The target was a Roadblock/LC7 domain-containing protein from Comamonadaceae: MTTVEAFIYQLAAFPGVEGCALVDADTGMAWHHAGSMPDMEQIGEASIEFWRVHKRLSSHFRDFGNFNSSAHSFANRVIALFPCSREPALVLVCVATKGNIDWVRWGEKLAGLKHALALPRDQHLAGG

The starting binder was an antibody Fv, numbered here sequentially along each chain: VH: QVQLQHSGGGLEQPGGSLRISCAASGFTFSNYHMSWVRQAPGKGLQWVSTIKTSPDSPHYADSVRGRFTVSRDTSKNMVYLQMNSLRVEDTALYYCVKEYFRHQFWGQGTLVTVSS VL: DIQMTQSPATLSVSPGETVTLSCRASQSYIAYVAWYRHKAGQAPMILVSGNRNLYSGAPARFSGSGYGTEFTLTITSLQSEDFAVYYCLQRYRGRRTFGQGTKVEVK

Modelled complex:
């Protein structure tokens, strides 16, 4: 299990979080996913289109500053998107209940993922 | 050094089956997506399928869905494309492609010819 | 059902010219297009991804742009190695479609 993959597992293991997927916005394919949500891989790949809409329309919001995150609220769940890397273009998709979730500790773990993705290492992304 | 060694190409009749293979070496195979891309004689590139690292949830072009099955064997560092119900339009040079996000390494390809 | 249509099919130009290649998507929700150069006997080389992000091995004379269904690749000061076939590629929910290619050849 790579360091990046381990972060995805840990982020998905928080109580109230039903799944996480690390999605490549360039290809539209998930690299890693975890959690109890059925079809988390497919949900992650569908959800990346929310981020792609932002990118397509971003000139309209250039004075708003950098995009930080989006949250898409449903009756019982939230889908949240967090850009994690620009090159490669990676987005963390999180599906969670609207319940009592320790978002502070979850955010600290997310920061760890972003740090791991910034390291110039073959180990966290690939051998060869 | 990264190597992608193709095998299994050849001649088949329409309606037949053929399995082509790609042996990977020089990298940690399980960490990479693997794709098949083909090029018919005198034609452009056409993506065929992609198999991801985990879970094993492949994607297929519409023209091959239901007829082709991509698979991988991490113990043998092999990628396979099982091609059933072959058609003349499946005639092409088939490339195995190692993918790491947007970075790619392409094999040399194996020729599949489908004709009567 | 996404189709990518490239134009022109063939472009005859001289070294040093600036050329623009076009690619049109059949669906307006396509956000990202990549561009490839394919020289005979070699593997395709990616030049641009995410519409405008120059690949780290690609020469600076390549630039990409695109909005809606229209995407372009511009080659400034065309070099001898640039006489090749160029493909655009879309990616959507794990699916991929190459355009049919534009051949850039010496006049």
């Amino acid at each position: 299990m790579t360091t990046v993959e381990a972060f995805i597992y840990q982020l998905a293991a928080f109580p109230g979080v039903e799944g996480c997927a690390l999605v490549d916005a360039d290809t539209g394919m998930a690299w890693h996913h975890a959690g109890s949500m059925p079809d988390m891989e497919q949900i992650g790949e569908a959800s990346i289109e929310f981020w792609r809409v932002h990118k397509r329309l971003s000139s309209h919001f250039r004075d708003f500053g950098n995009f930080n995150s989006s949250a898409h609220s449903f009756a019982n769940r939230v889908i949240a998107l967090f850009p994690c890397s620009r090159e490669p273009a990676l987005v963390l998709v999180c599906v969670a209940t609207k319940g009592n979730i320790d978002w502070v500790r979850w955010g600290e773990k997310l920061a760890g993922l972003k740090h791991a993705l910034a390291l110039p290492r073959d180990q966290h992304l690939a051998g060869g | 050094q990264v190597q992608l060694q193709h095998s299994g190409g050849g001649l088949e009749q329409p309606g037949g089956s053929l399995r082509i293979s790609c042996a990977a070496s020089g990298f940690t195979f399980s960490n990479y997506h693997m794709s098949w891309v083909r090029q018919a004689p005198g034609k452009g590139l056409q993506w065929v399928s992609t198999i991801k690292t985990s879970p094993d949830s492949p994607h297929y072009a519409d023209s091959v869905r239901g007829r082709f099955t991509v698979s991988r064997d991490t113990s043998k560092n092999m990628v396979y494309l099982q091609m059933n119900s072959l058609r003349v339009e499946d005639t092409a040079l088939y490339y195995c492609v190692k993918e790491y996000f947007r970075h790619q390494f392409w094999g040399q390809g194996t020729l599949v010819t489908v004709s009567s | 059902d996404i189709q990518m249509t490239q134009s022109p099919a063939t472009l005859s130009v001289s070294p040093g010219e600036t050329v623009t290649l076009s690619c049109r998507a059949s669906q307006s929700y396509i956000a990202y297009v990549a561009w490839y150069r394919h020289k005979a006997g070699q593997a395709p080389m990616i030049l641009v991804s995410g519409n405008r992000n120059l690949y780290s091995g690609a020469p600076a004379r390549f630039s990409g742009s695109g909005y809606g269904t229209e995407f372009t690749l511009t080659i400034t000061s065309l070099q001898s190695e640039d006489f090749a076939v160029y493909y655009c590629l879309q990616r959507y929910r794990g699916r991929r479609t190459f355009g049919q290619g534009t051949k850039v050849e010496v006049k």

The site combined a hydrophobic patch, target M29 and W31, with many acidic residues, including target D24, D26, E41, E45 and E87. Heavy H33 and F101 covered the patch, while heavy K52, heavy R102 and light R91 formed salt bridges with acids. The light chain also reached the basic target residues R52 and R56. All structures, and all gains, losses and ties described below, were computed rather than measured.

Trial 1 made the replacement heavy Q104D, and predicted binding was weaker than for the starting design. The glutamine had no stable contact with the target, and the variant could not be placed reliably, so the contacts did not explain the loss.

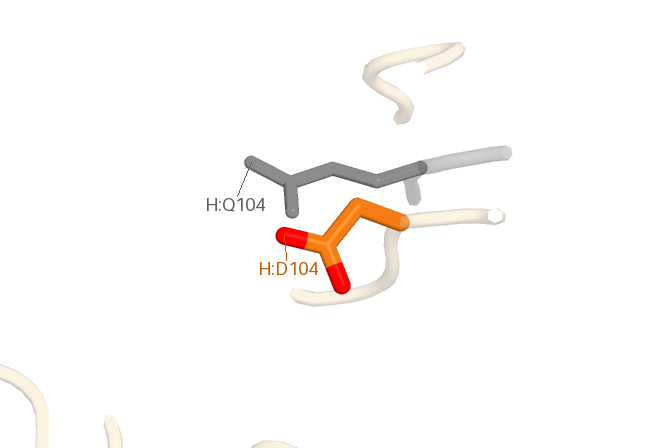
Heavy Q104D is shown with the old side chain gray and the new one orange; target residues, blue in close-ups, were too distant to draw here. In every panel, a dashed line is a polar contact in that particular model; the text follows the consensus of the predictions, so the two can differ.

Trial 2 combined heavy K52E, heavy R102H and light Y32H, and the predicted effect was negative. Heavy K52 had paired with target E41 and E45, heavy R102 with target E87, and light Y32 had rested against target A25, D26 and R52. No dependable pose emerged. Removing positive charge beside these acids was a plausible cause, though no replacement was isolated.

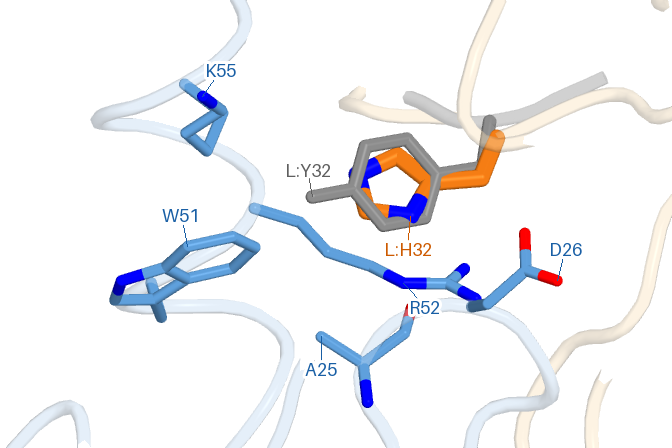
Light Y32H, overlaid on the earlier pose, is shown with target A25, D26, W51, R52 and K55.

In trial 3, heavy Y100P was predicted to impair binding. The tyrosine had lain against target L125 and A126, and the variant's placement was uncertain. Proline lacks the aromatic ring and restricts the backbone, so it may have cost both packing and the shape of CDR-H3.

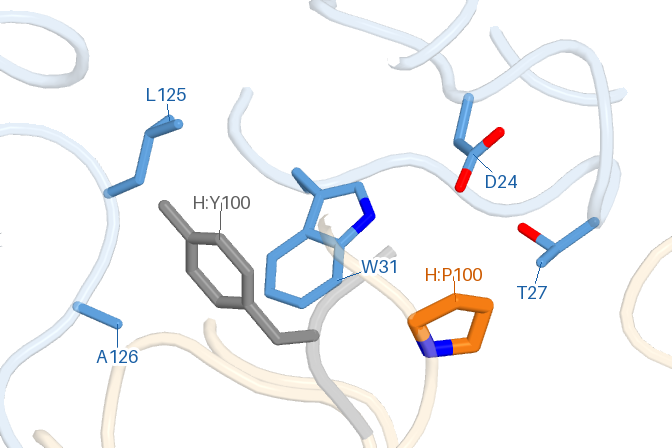
Heavy Y100P, overlaid on the earlier pose, appears with target D24, T27, W31, L125 and A126.

Trial 4 introduced heavy H33V, heavy K52H and light R91E, a set disfavored by the calculation. Heavy H33 had touched target M29 and W31, and light R91 had formed a salt bridge with target D26. The new contacts could not be assigned, but glutamate may have repelled that aspartate, and a mostly neutral histidine would poorly replace the charge of heavy K52.

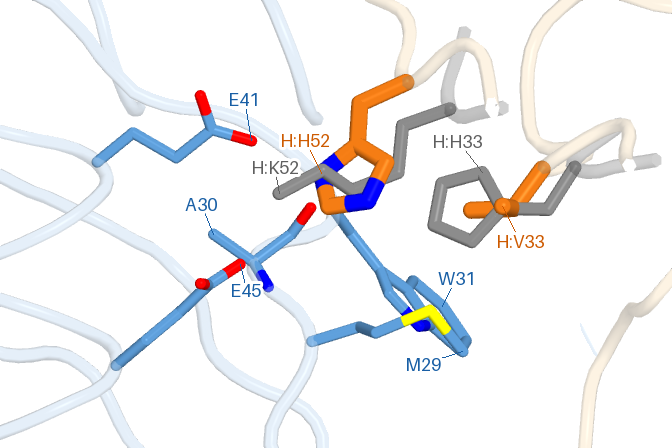
Heavy K52H and H33V are shown with target M29, A30, W31, E41 and E45.

With light Y29W, G50I and G94A in trial 5, predicted binding was about the same. Light positions 29 and 50 lost backbone hydrogen bonds to target R56 and D26, respectively, although the isoleucine packed against the latter. The alanine only grazed target M29. In the shifted pose, heavy S54 gained hydrogen bonds to target E5 and H32, perhaps offsetting the losses. The starting design remained the best design so far.

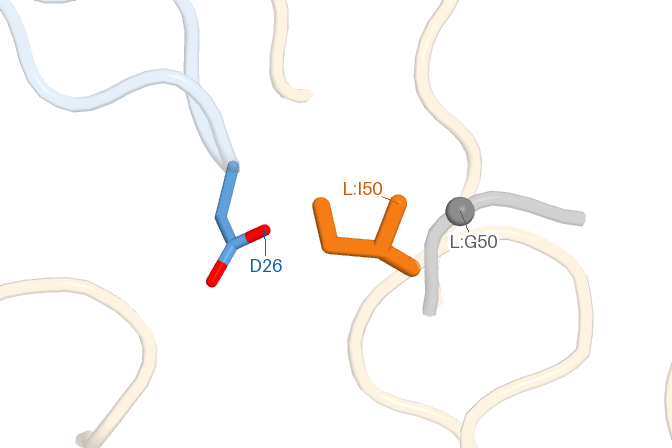
Light G50I is shown beside target D26, with the old binder overlaid on the new pose.

Trial 6 brought together heavy N31S, H33F and Q104D, and predicted binding was stronger. Phenylalanine kept the histidine's contacts with target M29 and W31, and its less polar ring may have suited them better. Heavy position 31 stayed peripheral, and heavy D104 made no lasting contact. The pose moved, giving heavy R102 additional salt bridges with target D24 and D26, while heavy H59 lost its hydrogen bond to target E45. All three replacements were carried forward, including one that had been disfavored alone.

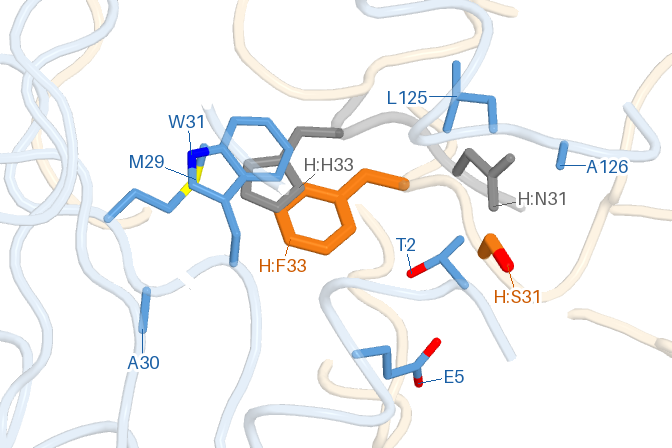
Heavy H33F and N31S appear with target T2, E5, M29, A30, W31, L125 and A126.

In trial 7, heavy T28V, S54R and S57P were predicted to weaken binding greatly. The threonine had been marginal, but heavy S54 and S57 had hydrogen-bonded to target E5 and E41. The variant had no trustworthy pose. A bulky arginine and a rigid proline may have disrupted CDR-H2 despite the added positive charge.

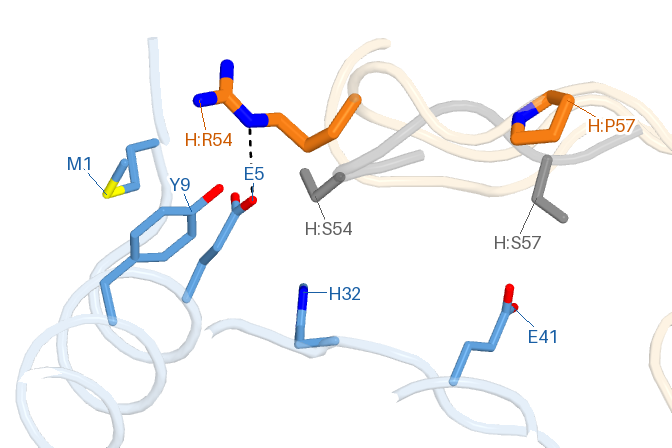
Heavy S54R and S57P are shown with target M1, E5, Y9, H32 and E41.

Trial 8 tested light N53K, and the predicted effect was neutral. The asparagine's hydrogen bond to target E87 gave way to a glancing contact, with no salt bridge. Heavy S54 gained contacts with target H32 and H33, while heavy F101 left target L22. The replacement was not kept.

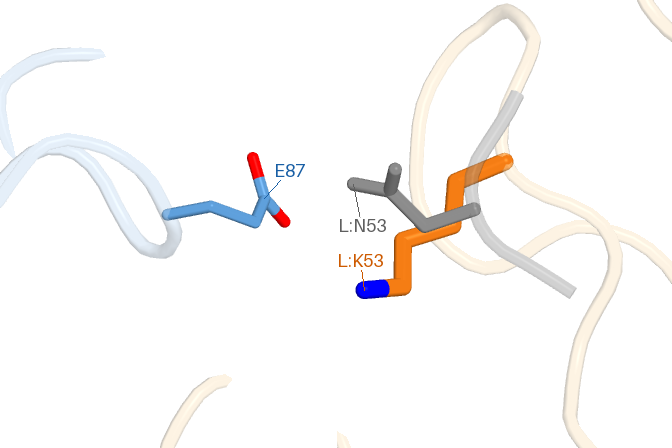
Light N53K is shown beside target E87.

Heavy K52R, E99V and Y100G, in trial 9, were strongly disfavored by the calculation. Heavy K52 had lain against target M29, bonded to the backbone of target A30 and paired with target E41 and E45. Heavy E99 had only brushed target W31, and heavy Y100 had contacted target L125. Without a reliable pose, the cause stayed open: arginine may have fitted poorly, or glycine may have loosened CDR-H3.

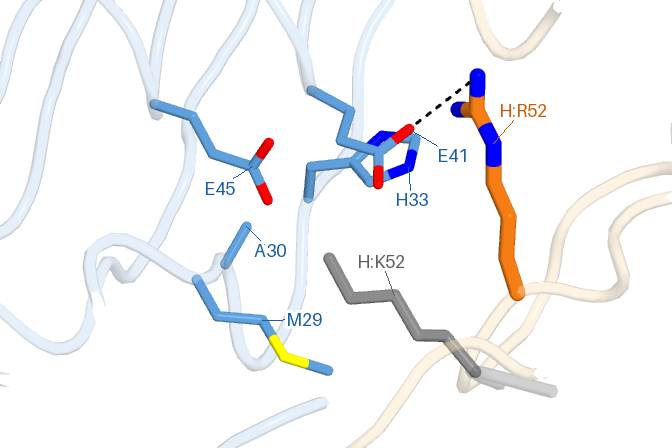
Heavy K52R appears with target M29, A30, H33, E41 and E45.

Trial 10 combined heavy Y100D, heavy R102K and light S56P, and predicted binding was weaker. Heavy position 100 traded packing against target L125 for a salt bridge with target R121, which light position 56 no longer grazed. In the shifted pose, heavy K102 still touched target P88 but lacked the bridges to target D24, D26 and E87. Arginine's broad guanidinium group can engage several acids at once, which lysine may have been unable to match.

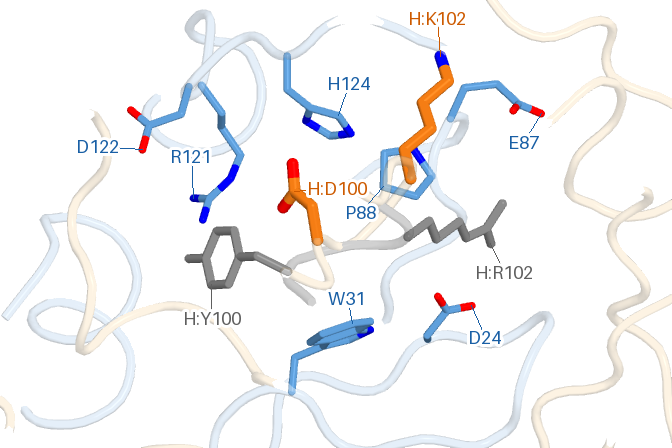
Heavy R102K and Y100D are shown with target D24, W31, E87, P88, R121, D122 and H124.

In trial 11, heavy T53K was predicted to improve binding. The threonine had scarcely reached target W31, whereas the longer, positively charged lysine formed a salt bridge with target E5. That pairing apparently outweighed lost packing elsewhere, including heavy P55 against target H33. This lone replacement joined the best design so far.

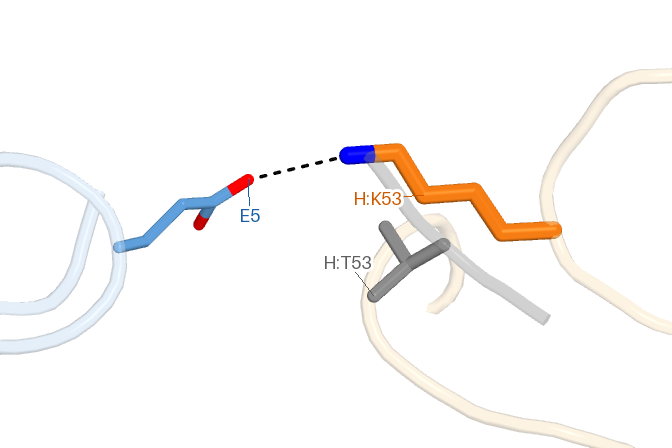
Heavy T53K is shown beside target E5.

Trial 12 made heavy E99I, light A31T and light R52S, with a negative predicted effect. The isoleucine packed against target W31, and light position 31 exchanged contact with target D26 for a hydrogen bond to target R52. Light position 52 stayed out of steady contact, and light R93 lost its packing against target E45. These mixed changes did not clearly explain the result.

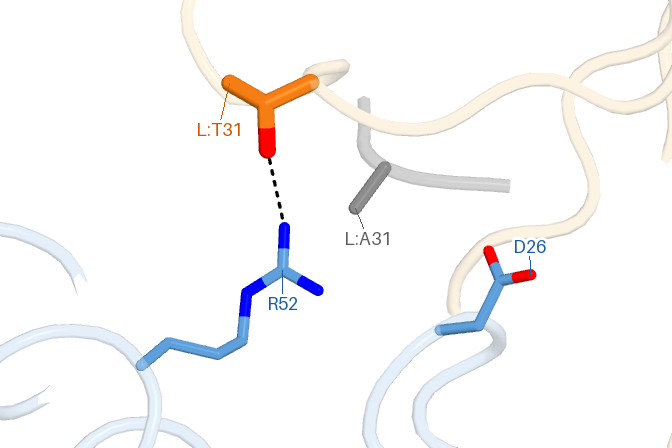
Light A31T appears with target D26 and R52.

With heavy E99L, light Y32H and light Y92L in trial 13, predicted binding was much weaker. Heavy E99 had made little contact, but light Y32 had covered target D26 and T27, and light Y92 had hydrogen-bonded to target E49 while leaning on target R52. The variant could not be positioned with confidence. Losing the tyrosines' broad rings and that hydrogen bond may have mattered.

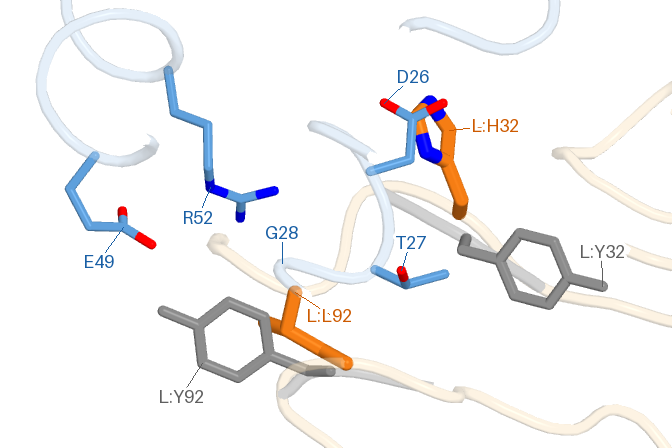
Light Y32H and Y92L, overlaid on the earlier pose, are shown with target D26, T27, G28, E49 and R52.

Trial 14 introduced heavy R102Y, heavy H103F and light A31S, which were predicted to impair binding severely. The pose shifted, and the arginine's salt bridges with target D24, D26 and E87 were reduced to a tyrosine hydrogen bond to the last of these. Heavy position 103 remained unengaged, and light position 31 lost target D26. The missing charge was a likely contributor.

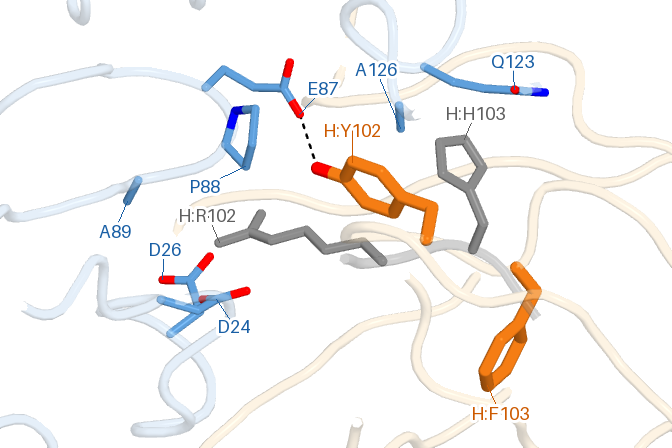
Heavy R102Y and H103F appear with target D24, D26, E87, P88, A89, Q123 and A126.

Heavy T28N, heavy S57K and light R96W, in trial 15, were favored by the calculation. The old residues had only skimmed the target; afterward the lysine still skimmed target Q42, and the other two made no stable contact. Elsewhere, heavy S54 gained a hydrogen bond to target E41, and light Y29 and Y92 gained packing against target R56 and G28, respectively. Salt bridges from heavy K52 to target E41 and light R93 to target E49 disappeared. The benefit may have been indirect, and all three replacements were kept.

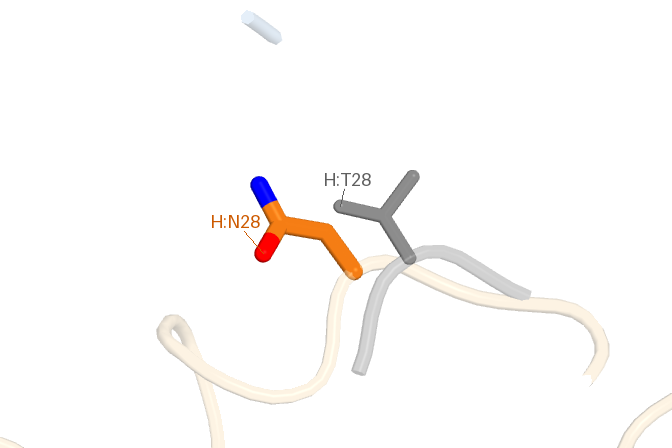
Heavy T28N is shown with no target residue near enough to draw.

Trial 16 combined heavy R102Y, light I30E and light G94Y, and the predicted effect was strongly negative. In a shifted pose, light E30 reached target R56, and light Y94 packed against target M29 and hydrogen-bonded to target E45. Heavy Y102 touched target P88 and R121 but lacked the arginine's bridges to target D24 and D26, a loss the new contacts probably could not offset.

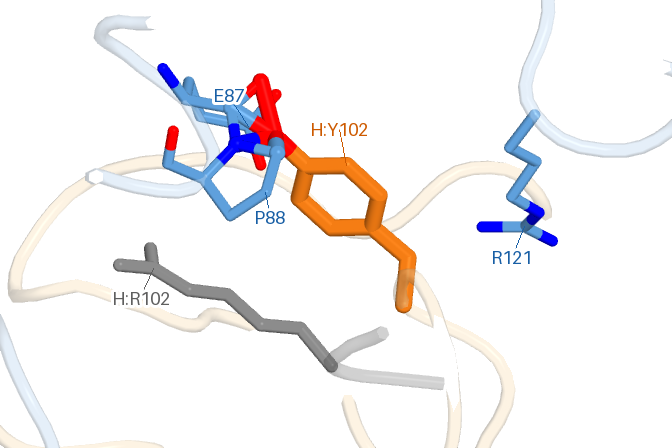
Heavy R102Y is shown with target E87, P88 and R121, with the old binder overlaid on the new pose.

The best design overall came from trial 15: VH: QVQLQHSGGGLEQPGGSLRISCAASGFNFSSYFMSWVRQAPGKGLQWVSTIKKSPDKPHYADSVRGRFTVSRDTSKNMVYLQMNSLRVEDTALYYCVKEYFRHDFWGQGTLVTVSS VL: DIQMTQSPATLSVSPGETVTLSCRASQSYIAYVAWYRHKAGQAPMILVSGNRNLYSGAPARFSGSGYGTEFTLTITSLQSEDFAVYYCLQRYRGRWTFGQGTKVEVK

It carried heavy T28N, N31S, H33F, T53K, S57K and Q104D, plus light R96W. Its predicted binding was much stronger than at the start, and its interface was modelled with moderate confidence.

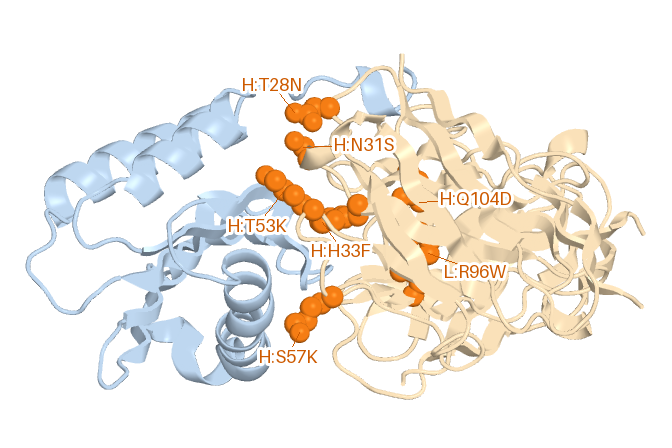
The final complex is shown with the target pale blue, the binder pale orange and the side chains that differ from the start as orange spheres.

The predictions favored well-placed positive charges facing the target's acids: arginine at heavy 102 for target D24 and D26, lysine at heavy 52 for target E45, and lysine at heavy 53 for target E5. Only the last was tested in isolation. They also favored designs with aromatic packing, from heavy F33 and F101 against target M29 and W31, and from light Y32 and Y92 around target T27, with light Y92 also bonding to target E49 and R52.

The changes to avoid, as judged mostly from combined replacements, were exchanging heavy K52 or R102, even for another basic residue, removing the tyrosines at heavy 100, light 32 and light 92, and putting proline at heavy 57 or 100. Extra positive charge was not enough in itself; the predictions favored it most clearly where the side chain reached an acid and formed a salt bridge.